An arginine, with its long nonpolar stem and charged tip, stands beside a patch of alanines and leucines on the bacterial ribonuclease VapC. That largely helical surface is the target for an 80-residue minibinder. All structures and outcomes here are model-based predictions, and none has been checked by experiment.

Target sequence: MRRVFLDTNVLLCAALQPDPRSDAARALLARGGVISVQVLNEFTAVARRKLRRPWPEVGRALAAIRTLCPAPQPLTLAVHDAALGLAETLGYTIDDALILASALEAGCDTLLSQDLQDGQMIEGRLTIRNPFAAP

Starting binder: MKKLTKKERAKKKKEAKKLFDSVLKEFREEYGFTDEDVEELEEIFEEIFDEVSKKYSSDMVGFVVFASGVKAIREKGAKK

Modelled complex:
Amino acid sequence: MRRVFLDTNVLLCAALQPDPRSDAARALLARGGVISVQVLNEFTAVARRKLRRPWPEVGRALAAIRTLCPAPQPLTLAVHDAALGLAETLGYTIDDALILASALEAGCDTLLSQDLQDGQMIEGRLTIRNPFAAP
Amino acid sequence: MKKLTKKERAKKKKEAKKLFDSVLKEFREEYGFTDEDVEELEEIFEEIFDEVSKKYSSDMVGFVVFASGVKAIREKGAKK
């Protein structure tokens, strides 16, 4: 089964206007991408602390995200342990490593992210793609 | 908090409808929606947009409307 995991920055593009990539991001979410609780937590942190969005707006955005991407992957000890390994070995932040580990645990073959290195393959089975990169 | 102006509302509706229609076209092929199914979903889009745009700020109206519209599409598809 081909599964695509969506990084936090894709959700931010979709949910928090104005952003010129929002239509493309929303179309990606409509196709039913996989997310995790880590992605929801990071979205909340960025929306509140960096983007200064009020709690009611963040709550509505999170509800809409969960409507589009139901059943977020939980954060487990196994995911946490895998993320520590990825962070140490590949130099990712722990937050990014949790997203990568969740994508691997969910069996995704693609992680869509604006900020991670486009084209990098993780453990020979998860490819990072920037969905907004120009050809 | 910040309410949509009349011009902003029309722009947001046009943008949301364009994306909704694009997604509906893709799902129509997957689910085999009839013209009647499409008309019903278009009516549901109008109701969703009207309700959401009256209650909430400009930044979220498009996304909330879109997510609800996709949910309606998926629910109709699940009944096929």

The arginine is the target's Arg26. The binder meets the surface around it mainly with helix 3, helped by helix 1. Each mutant is built from the current lead and compared with it, beginning with the starting design.

Put simply, F63Y is predicted to make the binder stick much less tightly. Its Phe63, on helix 3, nestles among the target's Ala14, Ala15, Arg26, Leu29, Ala64, Ile65 and Leu68. Tyrosine keeps all but Ala64, but its hydroxyl finds no hydrogen-bond partner, probably a costly omission in so greasy a pocket.

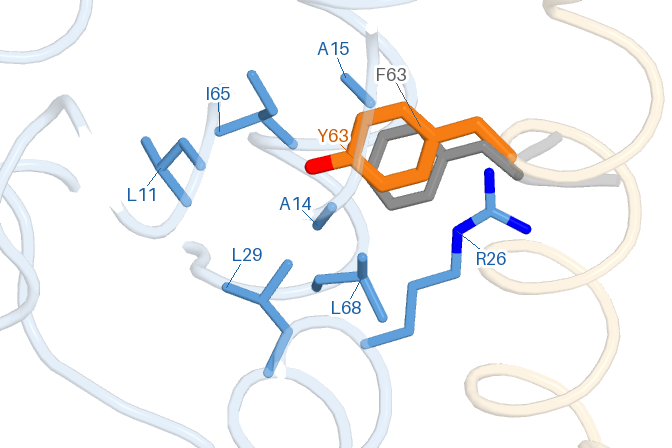
F63Y near target Ala14, Leu29 and Ile65, with the old side chain gray, the new one orange and target residues blue. Throughout, dashed lines are the polar contacts of just the one model drawn; the text counts only contacts that most of the models share.

With K12Q and R74L, the modelled interaction is disfavoured. Binder position 12 makes no lasting contact either way. Arg74, on helix 3, hydrogen-bonds to the backbone of target Ala30, Thr67 and Leu68, whereas leucine only grazes Ala30. Losing those bonds likely matters, despite a new salt bridge from binder Glu30 to target Arg31.

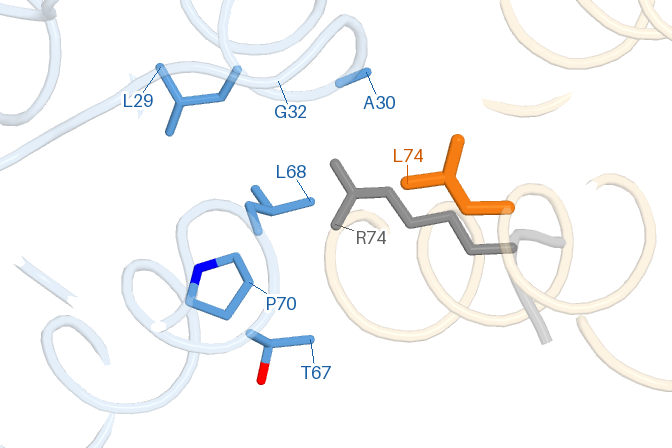
R74L near target Ala30, Thr67 and Leu68.

For predicted binding, F66R is strongly detrimental. The binder's Phe66 lies against target Arg26, Ala30 and Leu68, and the mutant cannot be placed reliably. Trading a nonpolar ring for a positive charge beside Arg26 is a plausible cause.

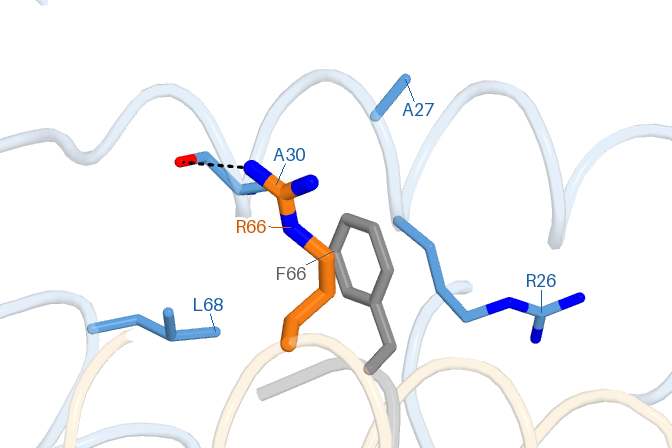
F66R near target Arg26, Ala30 and Leu68.

The V64R and R74Q mutant shows greatly reduced computed binding. Binder position 64 only skims the target as either residue. The shorter Gln74 keeps just the bond to the target's Ala30 backbone, and binder Phe63 loses target Leu68. The substitutions' separate costs are unknown.

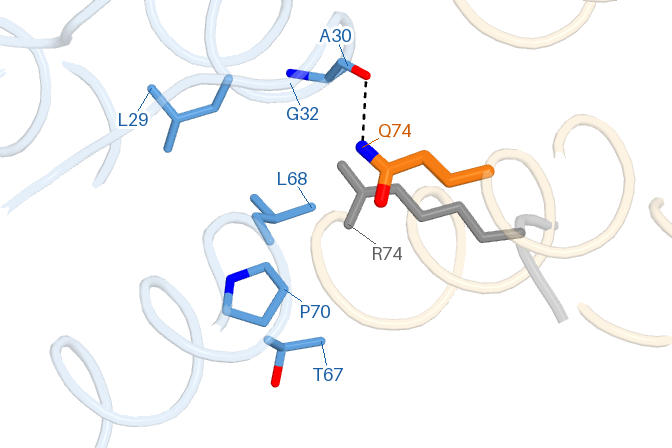
R74Q near target Ala30, Thr67 and Leu68.

Between the current lead and F63W, the better predicted binder is the lead. Tryptophan retains the pocket contacts and adds a hydrogen bond to the target's Ala61 backbone. Its bulk may unsettle its neighbours, though: binder Ala67 and Arg74 both let go of target Thr67, and binder Leu19 leaves target Asp23.

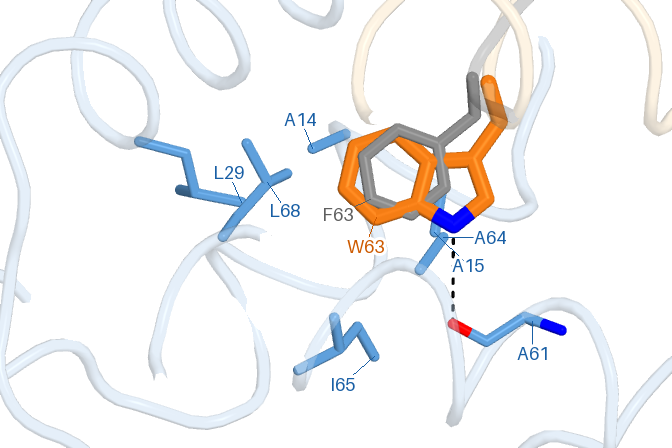
F63W near target Ala61, Ala64 and Ile65.

After F63L and R74Q, the expected affinity is lower. The binder's Leu63 touches target Ala61 but no longer reaches Ala14, Leu29, Ile65 or Leu68, suggesting an underfilled pocket. Its Gln74 merely brushes target Ala30, so either substitution could be responsible.

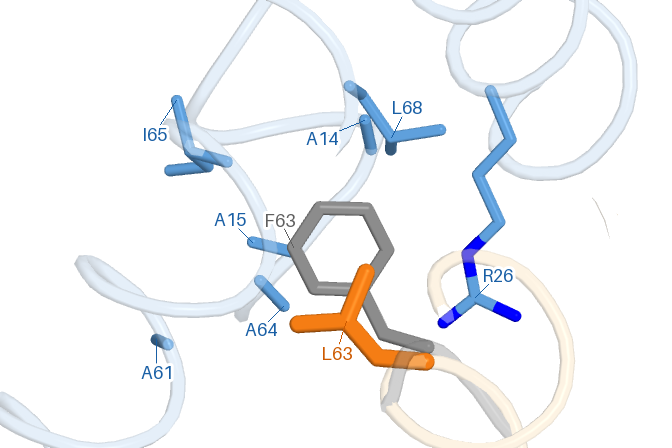
F63L near target Ala15, Arg26, Ala61 and Ala64.

A67W is predicted to loosen the binder's grip greatly. Its Ala67, on helix 3, fits against target Ala64, Thr67 and Leu68. With tryptophan no dependable arrangement emerges, probably because the helices sit too close to admit a large ring.

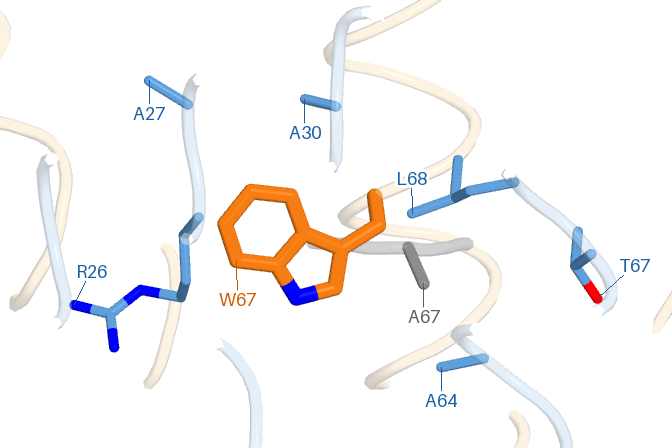
A67W near target Ala64, Thr67 and Leu68.

With Y56L and F63V, the computed interaction is heavily disfavoured. The binder's Tyr56, in the loop before helix 3, rests on target Arg60, while Phe63 fills the pocket. Shrinking both presumably removes too much contact surface, but the mutant's position is too uncertain to tell.

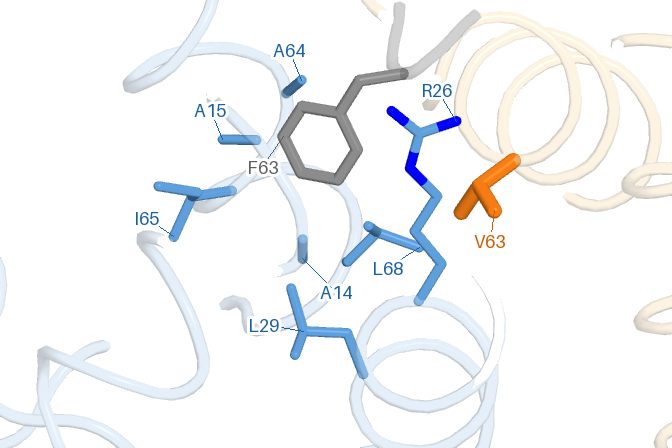
F63V overlaid on the lead's pose, near target Ala14, Leu29 and Ile65.

Together, V23M and M60Y are very detrimental to modelled binding. On helix 1, binder position 23 exchanges target Ala30 for Arg26. On helix 3, position 60 keeps target Glu57 but trades Ala61 for Ala15, Leu16 and Pro18. The binder shifts, pulling Phe63 and Phe66 off target Arg26, a loss that new contacts from binder Phe27 apparently cannot repay.

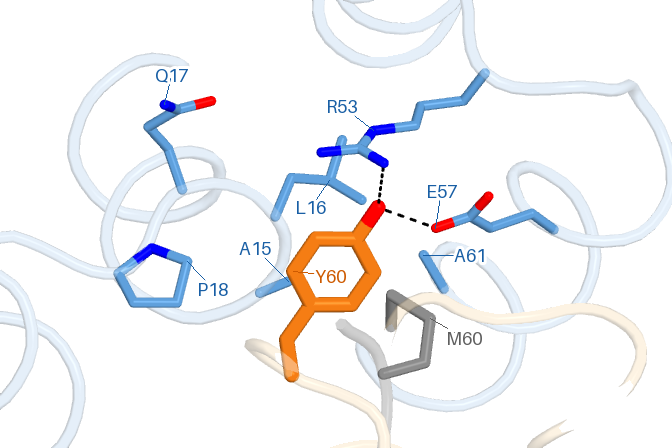
M60Y near target Ala15, Leu16, Pro18 and Glu57.

The A67Y mutant shows sharply reduced predicted binding. Like tryptophan, tyrosine leaves the complex without a trustworthy structure, supporting the inference that the space against target Ala64, Thr67 and Leu68 suits little more than a methyl group.

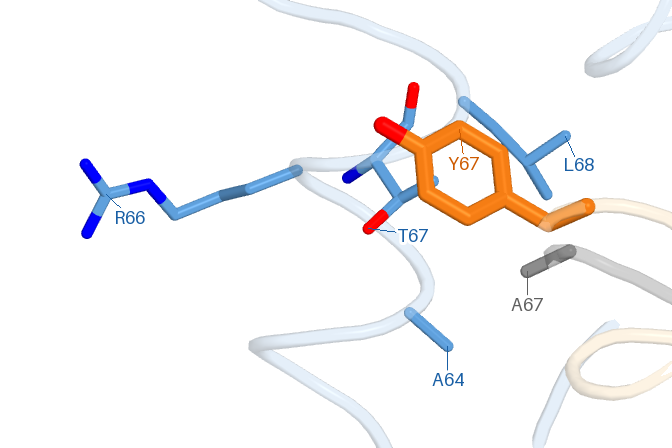
A67Y overlaid on the lead's pose, near target Ala64, Thr67 and Leu68.

Against the mutant carrying V23L and R74Y, the current lead is by far the better computed binder. Binder Leu23 still touches target Ala30, but Tyr74 bonds only to that residue's backbone, giving up Thr67 and Leu68. Binder Phe63 and Ala67 also lose contacts along that target helix, and gains at target Arg31 and Ala61 do not appear to compensate.

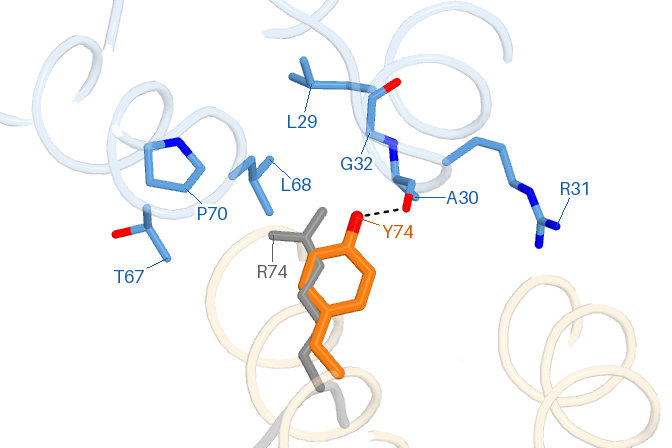
R74Y near target Ala30, Thr67 and Leu68.

After Y56W and D59E, the predicted affinity is far lower. In the lead, binder Tyr56 leans on target Arg60 and binder Asp59 forms a salt bridge with target Arg53. Both substitutions preserve chemistry while adding size, yet the mutant has no reliable placement, so contacts cannot explain the drop.

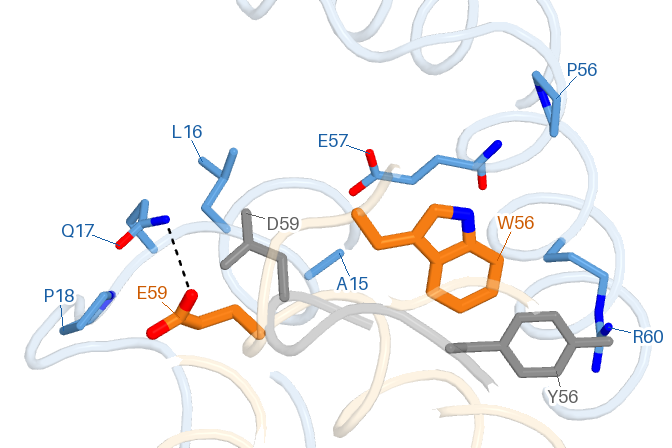
Y56W and D59E near target Pro18, Glu57 and Arg60.

A67L and K71A are expected to make the binder stick much less tightly. Its Ala67 and Lys71, a helical turn apart, both touch target Thr67, and how the mutant sits is unclear. Crowding by leucine would fit the other results at position 67, although losing the lysine may contribute.

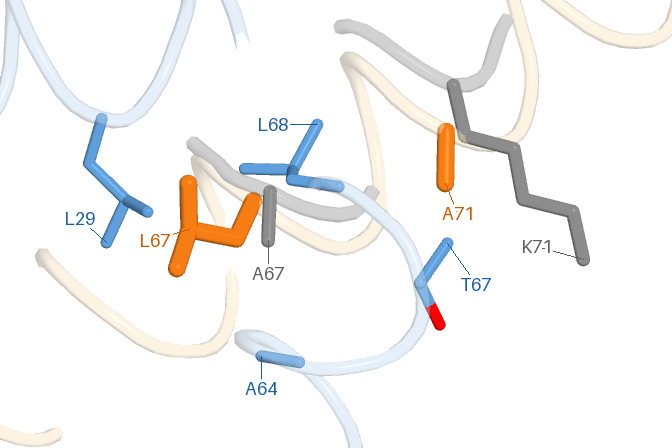
A67L and K71A near target Ala64, Thr67 and Leu68.

With V23L alone, the modelled interaction is essentially unaffected, and the lead stays. Leucine touches target Ala30 as valine does; binder Phe27 joins it there, while binder Leu19 leaves target Asp23. This points to R74Y as the main liability in their earlier pairing.

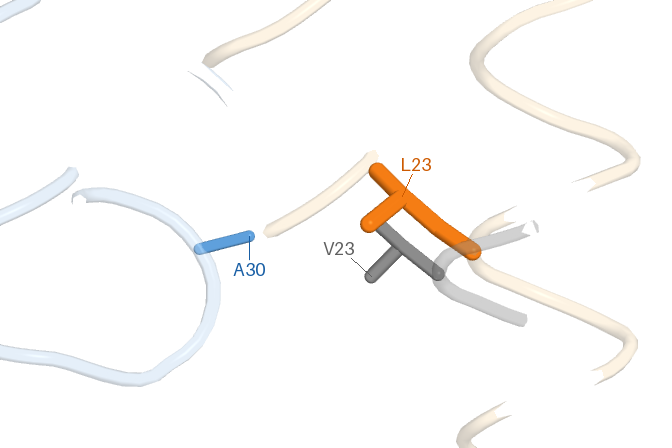
V23L beside target Ala30.

For computed binding, F66E is detrimental. Glutamate forms a salt bridge with target Arg26 but abandons the ring's contacts with Ala30 and Leu68, and helix 1's contacts rearrange. The cost is smaller than with arginine, suggesting that charge matters here but nonpolar coverage matters more.

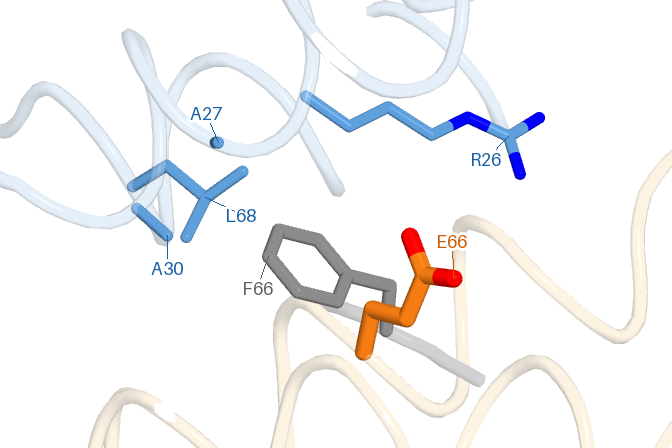
F66E near target Arg26, Ala30 and Leu68.

The D59H mutant shows reduced binding in the prediction. Histidine hydrogen-bonds to target Arg26 and the backbone of Cys13 and Ala14, and lies along Ala15 through Pro18. However, the salt bridge to target Arg53 disappears, as does binder Val23's contact with target Ala30. Whether those losses explain the result is uncertain.

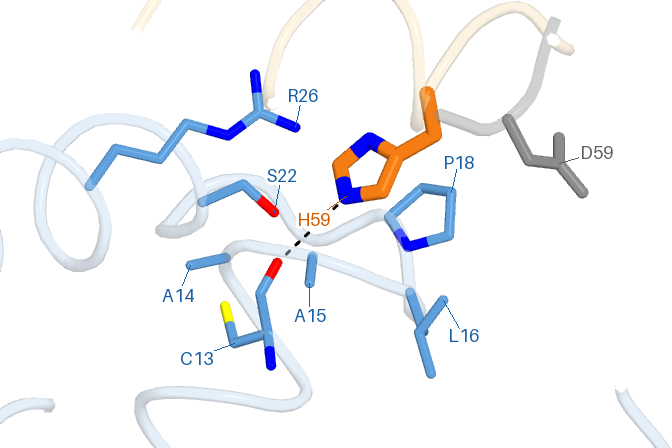
D59H near target Cys13, Ala14, Pro18 and Arg26.

Between the current lead and M60E, the better predicted binder is the mutant, which becomes the lead. The binder's Met60 touches target Glu57 and Ala61. Glutamate gives up Ala61, stays against Glu57 and forms a salt bridge with target Arg60. That pairing is the likely gain, since this edge of the site is charged.

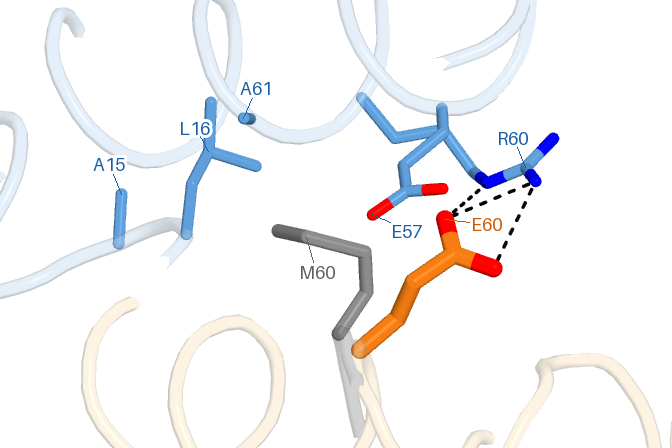
M60E near target Glu57, Arg60 and Ala61.

After E15R and S57P are added to the M60E lead, the computed affinity is higher, and both are kept. Neither original residue has a steady target contact. Now binder Arg15, on helix 1, hydrogen-bonds to target Ser22 and forms a salt bridge with Asp23, while binder Pro57 rests on target Arg60 and may stiffen its own loop. Either could supply the gain, which comes despite binder Asp59 approaching the like-charged target Glu57.

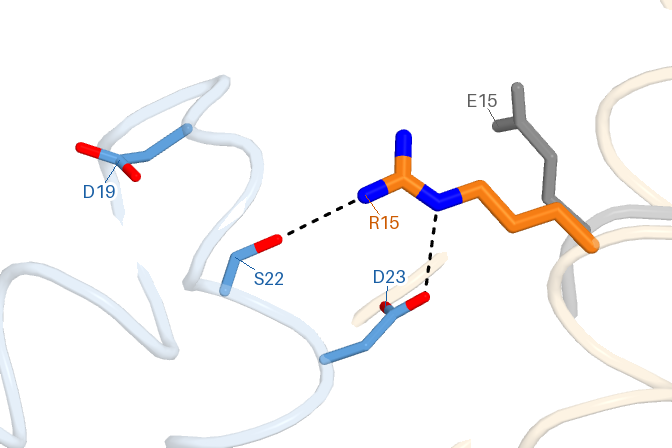
E15R near target Asp19, Ser22 and Asp23.

The best design overall therefore carries E15R, S57P and M60E. It is predicted to bind far better than the start, with a confidently modelled interface.

Final binder: MKKLTKKERAKKKKRAKKLFDSVLKEFREEYGFTDEDVEELEEIFEEIFDEVSKKYPSDEVGFVVFASGVKAIREKGAKK

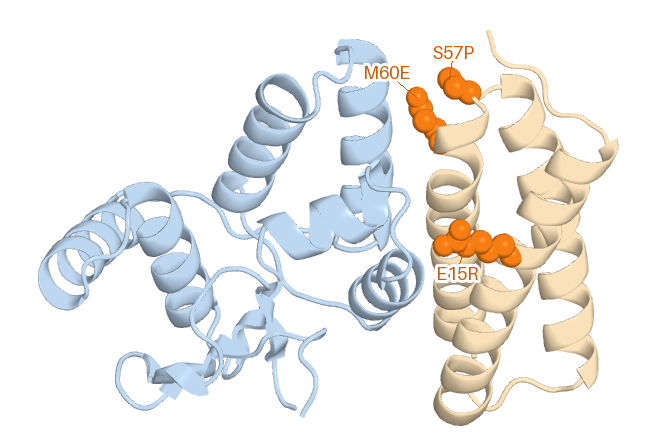
The final complex, with the target pale blue, the binder pale orange and the side chains that differ from the start as orange spheres.

For this target, the predictions favour a closely fitted nonpolar centre on the binder's helix 3: Phe63 in the pocket, Phe66 across target Arg26, Ala30 and Leu68, and a small Ala67 where the helices meet. Binder Val70 and Leu19 extend that surface, and position 23 accepts valine or leucine. Arg74 is favoured for its hydrogen bonds to the target backbone.

Around the rim, the models prefer complementary charges: binder Glu60 against target Arg60 and, as tested together with Pro57, binder Arg15 against target Asp23. They argue against a hydroxyl or a change of size at binder position 63, either charge at 66, bulk at 67, and giving up the arginine at 74. Extra contacts alone do not promise better predicted binding, especially when they displace existing ones.